A tryptophan lay on one strand of the binding site, near a neighboring strand whose backbone was open to pairing. The target was a DUF4160 domain-containing protein from Alphaproteobacteria, and the design was a 66-residue minibinder. All structures and effects came from computational assessment of the interface, with no experimental measurement.

The target sequence was: MTPPDQPLAAAAEDHDDEAMFEMANLYPRTTGLPMTVWVSPRGKARHDARVKVSRIGGDRMVIEDAAVVAIRPAPALLEGALGTEDLAAVIRWIKLNQEALVEYWDGTADTADLVARLRRI

The binder started as: QLIEDLQRKIDEDRAYVHFQFGEGITMVMPVPSKSALTPERLERIEERAERRLAPALERLARRAAR

Here is the predicted structure of the unmutated complex.
Amino acid sequence: MTPPDQPLAAAAEDHDDEAMFEMANLYPRTTGLPMTVWVSPRGKARHDARVKVSRIGGDRMVIEDAAVVAIRPAPALLEGALGTEDLAAVIRWIKLNQEALVEYWDGTADTADLVARLRRI
Amino acid sequence: QLIEDLQRKIDEDRAYVHFQFGEGITMVMPVPSKSALTPERLERIEERAERRLAPALERLARRAAR
Repeated sequence: MTPPDQPLAAAAEDHDDEAMFEMANLYPRTTGLPMTVWVSPRGKARHDARVKVSRIGGDRMVIEDAAVVAIRPAPALLEGALGTEDLAAVIRWIKLNQEALVEYWDGTADTADLVARLRRI
Repeated sequence: QLIEDLQRKIDEDRAYVHFQFGEGITMVMPVPSKSALTPERLERIEERAERRLAPALERLARRAAR
């Protein structure tokens, strides 16, 4: 699920800073969704904006087994599987928040800006 | 059976390290294997992540205090 392509810097732990990245960790109480979702800024990604969606309800994320849903041009399941109602809820949440999610991806809003702007479903 | 067990072990070891810093933020770093992480390295990663995220954490804390 999560791309494993990023190289691990094996030479020194100083490369940890280059490998780490911030993500927004959005619990059900924040979004109104039944599961946790993560979003990130673009960083070094070669794909367009996406939401990583936990396949386990509640607050837990197993990042290697998350579903992936595109944010634009229209939300759509890209990887993994979600039940019909869960996918529909995620799609509704993305549509409601698409501008904020894209600005976070583009780097023009930080995580605090994103959290303040999110609307719940 | 043994081959399947080895493949499952490899998949379970391929992971991301993450630390939640306040409601709404996590740091994520890909690792080739969870089993290669020592408590000392995890502590250093968390310290570095906290420093890197300090401005975002401060902004979130100010919003939460309102």

The binder's third strand paired with target Phe21 and Met23, while its helix ran past target Met20 toward Ala112. Each round made substitutions in the incumbent, the best binder so far.

Round one changed threonine 26 to isoleucine and methionine 29 to tryptophan, and ranked worse. Binder Thr26 had rested against target Met23, Asn25 and Trp38, and binder Met29 against target Asp16, Ala19 and Met20. The variant could not be placed reliably, so its contacts were unknown.

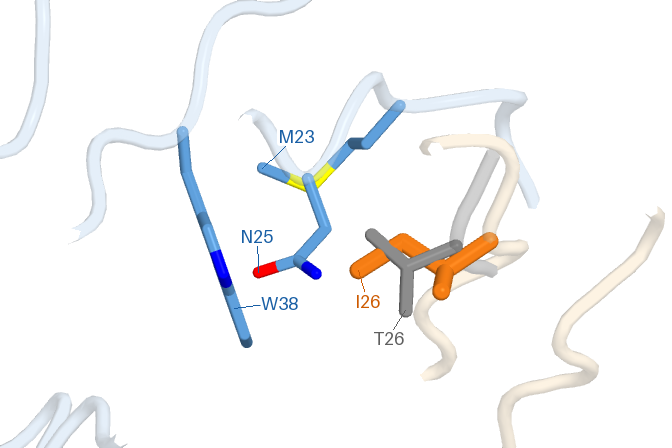
Binder threonine 26 (gray) to isoleucine (orange), with target Met23, Asn25 and Trp38 in blue. Throughout, dashed lines are the polar contacts of just the one model drawn; the text counts only contacts that most of the models share.

In round two, alanine 15 to leucine, methionine 29 to phenylalanine and arginine 44 to asparagine were disfavored by the calculation. Binder Ala15 had only grazed target Glu64, but Arg44 had formed a salt bridge with target Glu13. No dependable pose emerged; losing that charge or the flexible methionine may have mattered.

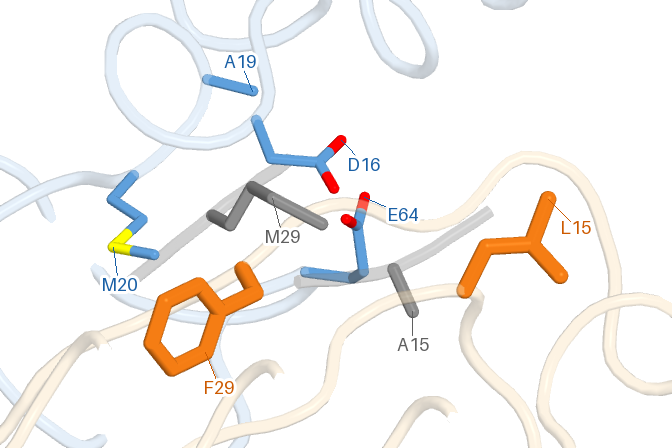
Binder methionine 29 to phenylalanine and alanine 15 to leucine, with target Asp16, Ala19, Met20 and Glu64.

Round three tried methionine 29 to valine, arginine 44 to asparagine and arginine 52 to glutamine, and also ranked worse. Binder Arg52 had hydrogen-bonded to the backbone of target Asp17. Placement was again uncertain, and suspicion fell on replacing binder Met29, the feature these rounds shared.

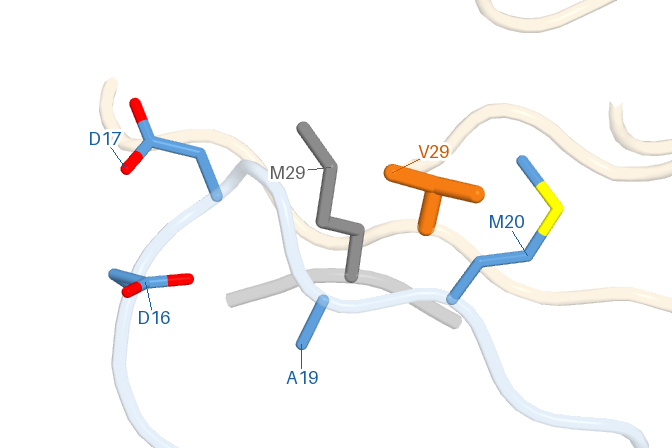
Binder methionine 29 to valine, near target Asp16, Ala19 and Met20.

Round four combined arginine 8 to valine with threonine 26 to isoleucine, ranked far better, and supplied the new incumbent. Binder Ile26 kept the backbone pairing with target Met23 and the same neighbors, probably suiting target Met23 and Trp38 better than a polar threonine had. Binder Val8 merely brushed target Glu64, but the pose shifted, and binder Gln7 gained hydrogen bonds to the backbone of target Met61 and Ile63. Neither substitution could be credited alone.

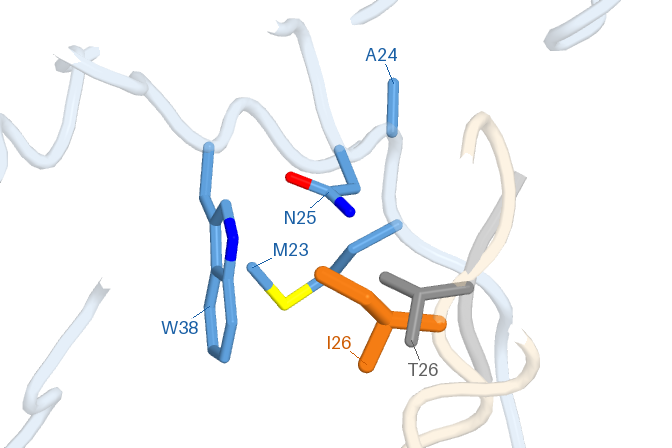
Binder threonine 26 to isoleucine, beside target Met23, Asn25 and Trp38.

With glutamine 7 to lysine, arginine 41 to glutamate and arginine 44 to glutamine, the design in round five was far less likely to bind, by the model. It had no trustworthy pose. Plausible costs were losing the binder's Gln7 amide and the arginines that had paired with target Asp16 and Glu13.

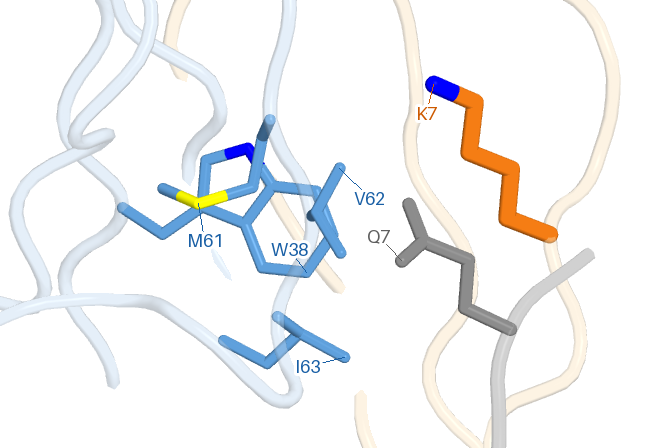
Binder glutamine 7 to lysine, overlaid on the earlier pose near target Met61 and Ile63.

Round six, arginine 44 to threonine and alanine 49 to glycine, was strongly disfavored by the calculation. The salt bridge to target Glu13 disappeared, and glycine scarcely reached target Met20, where alanine had packed. Glycine may also have loosened the binder's helix.

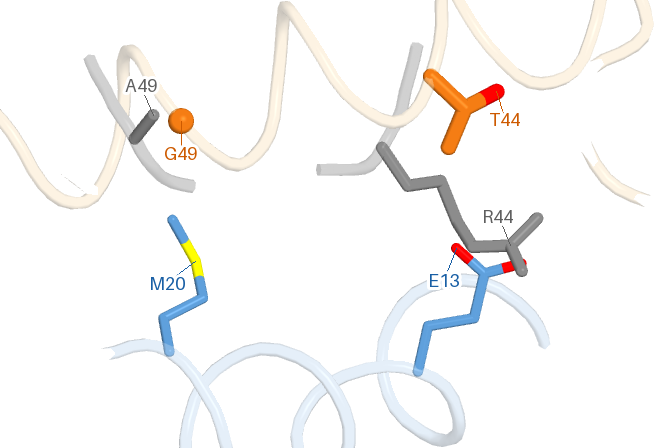
Binder arginine 44 to threonine and alanine 49 to glycine, with target Glu13 and Met20.

Isoleucine 26 to valine and arginine 59 to tyrosine ranked far worse in round seven. Valine kept the same neighbors, though with one carbon fewer it perhaps filled the space less well. Tyrosine leaned on target Ala112, giving up arginine's salt bridges to target Glu22 and Asp110.

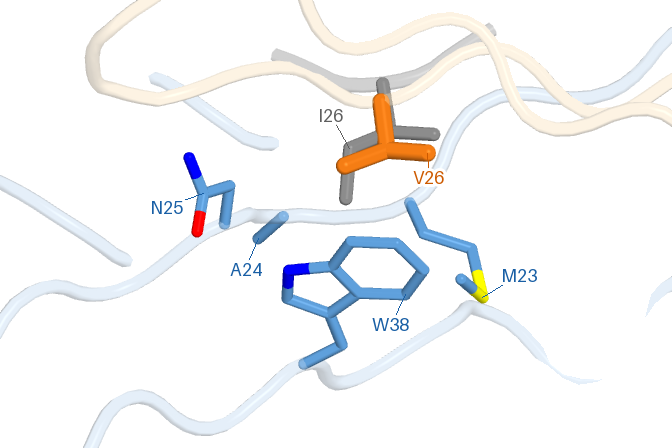
Binder isoleucine 26 to valine, beside target Met23, Asn25 and Trp38.

Round eight changed glutamine 7 to valine and isoleucine 45 to methionine, which the calculation strongly disfavored. Valine still touched target Ile63, but its side chain could not hydrogen-bond to the backbone there, suggesting that packing alone was insufficient. Binder Met45 lost even isoleucine's faint contact with target Met20.

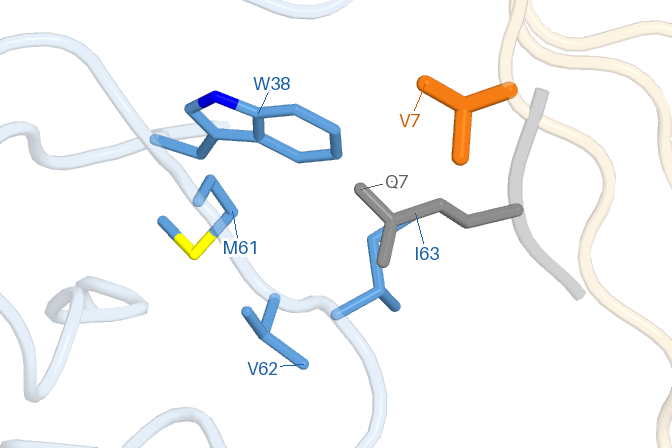
Binder glutamine 7 to valine, near target Met61, Val62 and Ile63.

In round nine, glutamate 23 to glutamine and isoleucine 26 to tyrosine made binding far less likely, by the model. No reliable arrangement was found. Glutamine lacked the charge that had paired with target Arg29, and tyrosine may have been too bulky beside target Trp38.

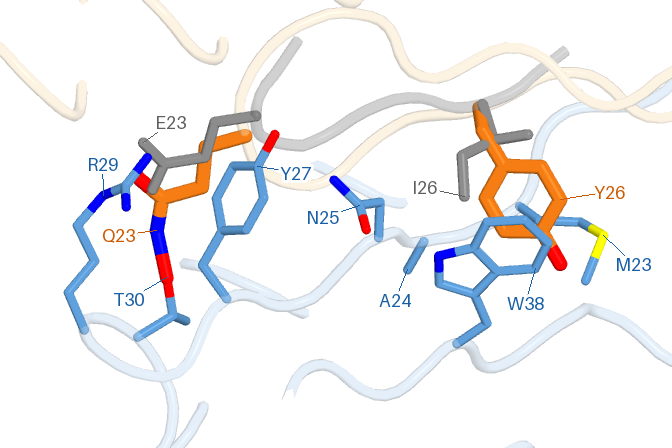
Binder isoleucine 26 to tyrosine and glutamate 23 to glutamine, with target Met23, Tyr27, Arg29 and Trp38.

Round ten brought glutamate 23 to aspartate, valine 28 to arginine and alanine 56 to valine, and ranked far worse. Binder Val28 had nestled against target Phe21 and Met23, a nonpolar patch probably ill suited to arginine. With no dependable pose and several substitutions, that remained an inference.

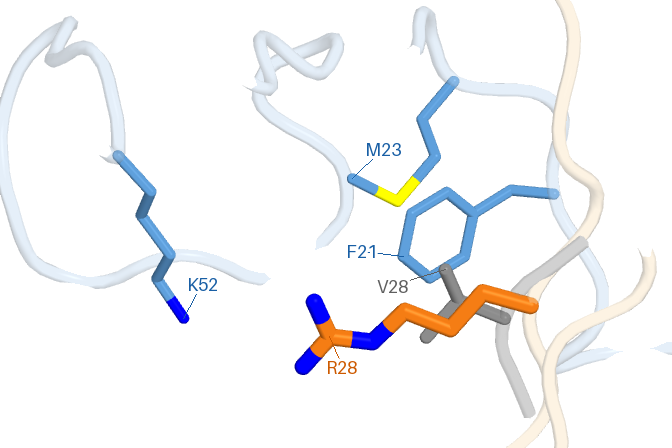
Binder valine 28 to arginine, near target Phe21, Met23 and Lys52.

Histidine 18 to tyrosine, glutamine 20 to isoleucine and arginine 48 to glutamate were favored by the calculation in round eleven, and were carried forward. Histidine had touched target Trp38; tyrosine reached target Met23 and Ile63 as well. Binder Ile20 packed against the same tryptophan, replacing a hydrogen bond to target Tyr27. Binder Glu48 lay against target Met20, without arginine's salt bridges to target Glu13 and Asp17. Broader nonpolar packing apparently outweighed the polar losses.

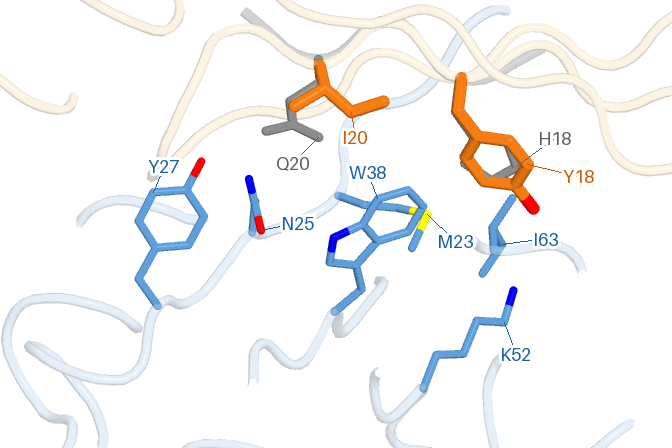
Binder histidine 18 to tyrosine and glutamine 20 to isoleucine, with target Met23, Tyr27, Trp38 and Ile63.

Round twelve, glutamate 23 to arginine and arginine 52 to proline, ranked far worse than this incumbent. Binder Glu23 had hydrogen-bonded to target Thr30 and the Tyr27 backbone, and binder Arg52 to the backbone of target Met20. Neither replacement held a steady contact. Target Arg29 may have repelled the arginine, and proline probably strained the helix.

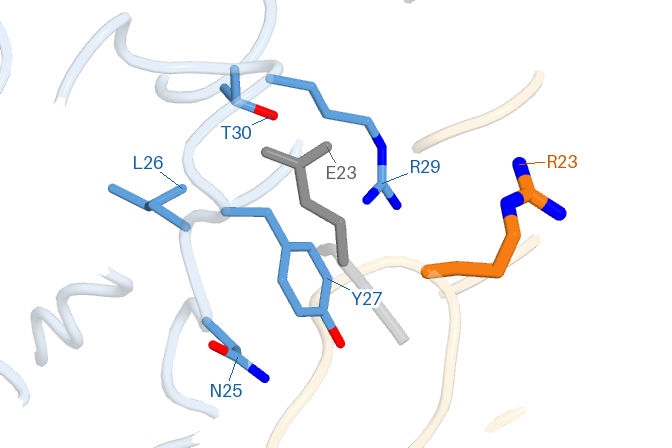
Binder glutamate 23 to arginine, near target Tyr27, Arg29 and Thr30.

Proline 30 to histidine, alanine 49 to tryptophan and arginine 63 to histidine were heavily disfavored by the calculation in round thirteen. Binder His30 exchanged packing on target Phe21 for a backbone bond with target Ala19, and binder His63 lacked the salt bridge to target Asp113. The tryptophan touched target Met20, but binder Glu48 and Arg52 no longer did, possibly through crowding.

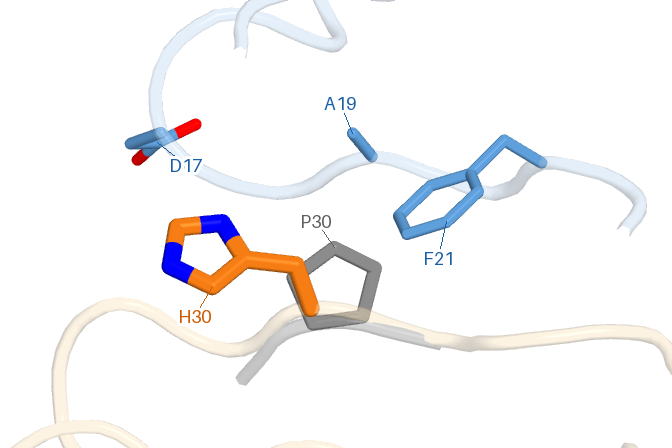
Binder proline 30 to histidine, with target Asp17, Ala19 and Phe21.

Round fourteen changed glutamine 7 to asparagine and arginine 63 to aspartate, and ranked far worse. The pose was unresolved. Asparagine may have been too short to reach the backbone of target Met61 and Ile63, while aspartate put a negative charge where arginine had paired with target Asp113.

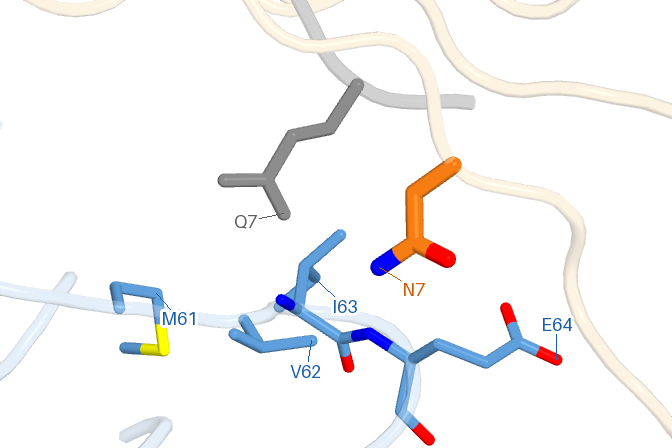
Binder glutamine 7 to asparagine, overlaid on the earlier pose near target Met61 and Ile63.

After glutamine 7 to aspartate, methionine 27 to tyrosine and valine 31 to tyrosine, the design in round fifteen was much less likely to bind, by the model. Binder Tyr27 kept methionine's contacts with target Met20 and Glu22, and position 31 still made no steady contact. Binder Asp7 lost glutamine's contacts entirely, making it the likeliest cause.

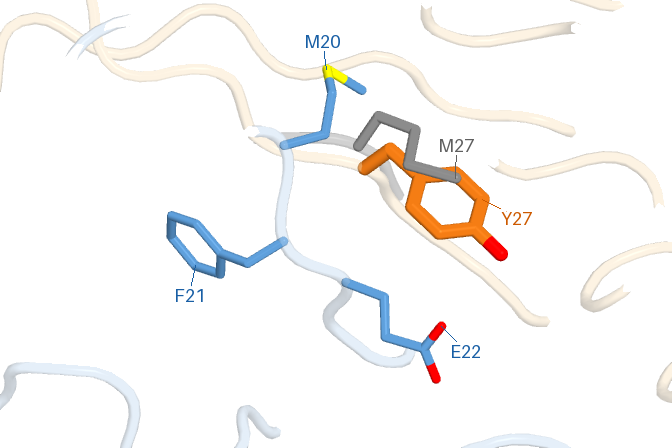
Binder methionine 27 to tyrosine, beside target Met20, Phe21 and Glu22.

Round sixteen, lysine 9 to alanine and isoleucine 45 to leucine, ranked better and became the incumbent. Binder Leu45 settled against target Met20, which isoleucine had only skimmed. Binder Ala9 kept contact with target Glu64 but released Ile63. Nearby, binder Asp11 gained a salt bridge with target Arg50, and binder Glu12 engaged target Arg46. Removing lysine's bulk and charge perhaps let them approach this basic patch.

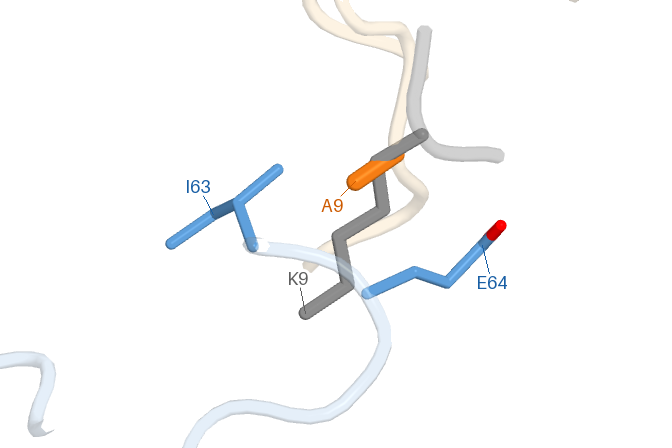
Binder lysine 9 to alanine, with target Ile63 and Glu64.

In round seventeen, proline 30 to lysine and lysine 34 to alanine were strongly disfavored by the calculation. Proline's packing against target Phe21 gave way to glancing contacts, and alanine could not keep the salt bridge to target Glu64. The recent contacts with target Arg46 and Arg50 were lost too.

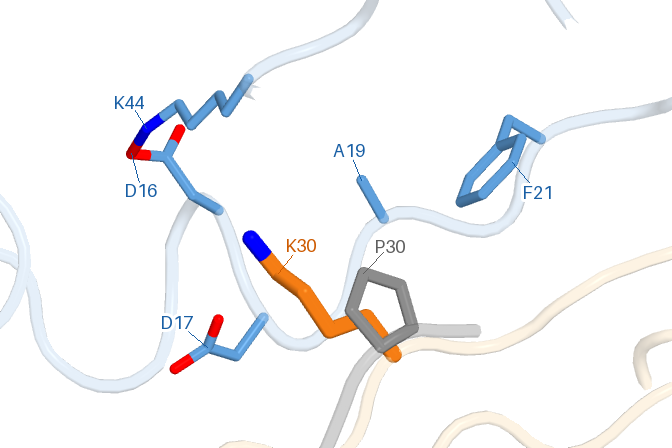
Binder proline 30 to lysine, near target Asp16, Asp17, Ala19 and Phe21.

The best design overall came from round sixteen. Carrying Val8, Ala9, Tyr18, Ile20, Ile26, Leu45 and Glu48, it ranked far better than the start, with a confidently predicted interface.

Its sequence was: QLIEDLQVAIDEDRAYVYFIFGEGIIMVMPVPSKSALTPERLERLEEEAERRLAPALERLARRAAR

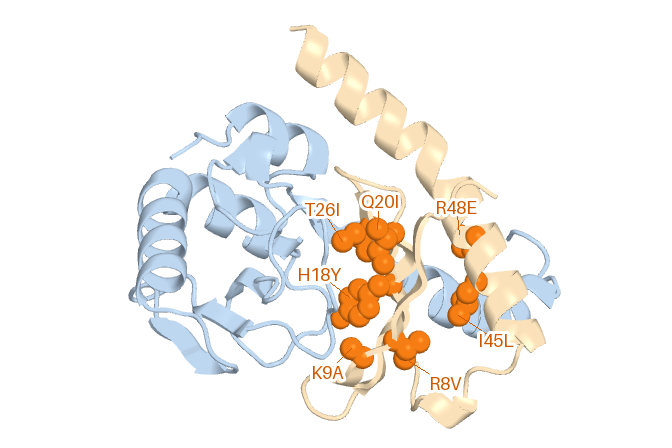
The final complex, with the target pale blue, the binder pale orange and side chains differing from the start as orange spheres.

The predictions favored a binder strand paired with the backbone of target Phe21 and Met23, with nonpolar side chains covering those residues and target Trp38. On the binder, that meant aromatic Tyr18, branched Ile20, Ile26 and Val28, and compact Pro30. Target Met20 was enclosed by binder Met27, Met29, Leu45 and small Ala49.

Around this core, they favored a glutamine at binder position 7 to reach the target backbone, along with complementary charges. Binder Asp11 and Glu23 faced target Arg50 and Arg29, while binder Lys34, Arg59 and Arg63 faced target Glu64, Glu22 and Asp113. Although no substitution was tested alone, the predictions argued against replacing binder Gln7, Glu23, Met29 or Pro30, putting aromatic bulk at 26 or charge at 28, and introducing glycine or proline into the helix.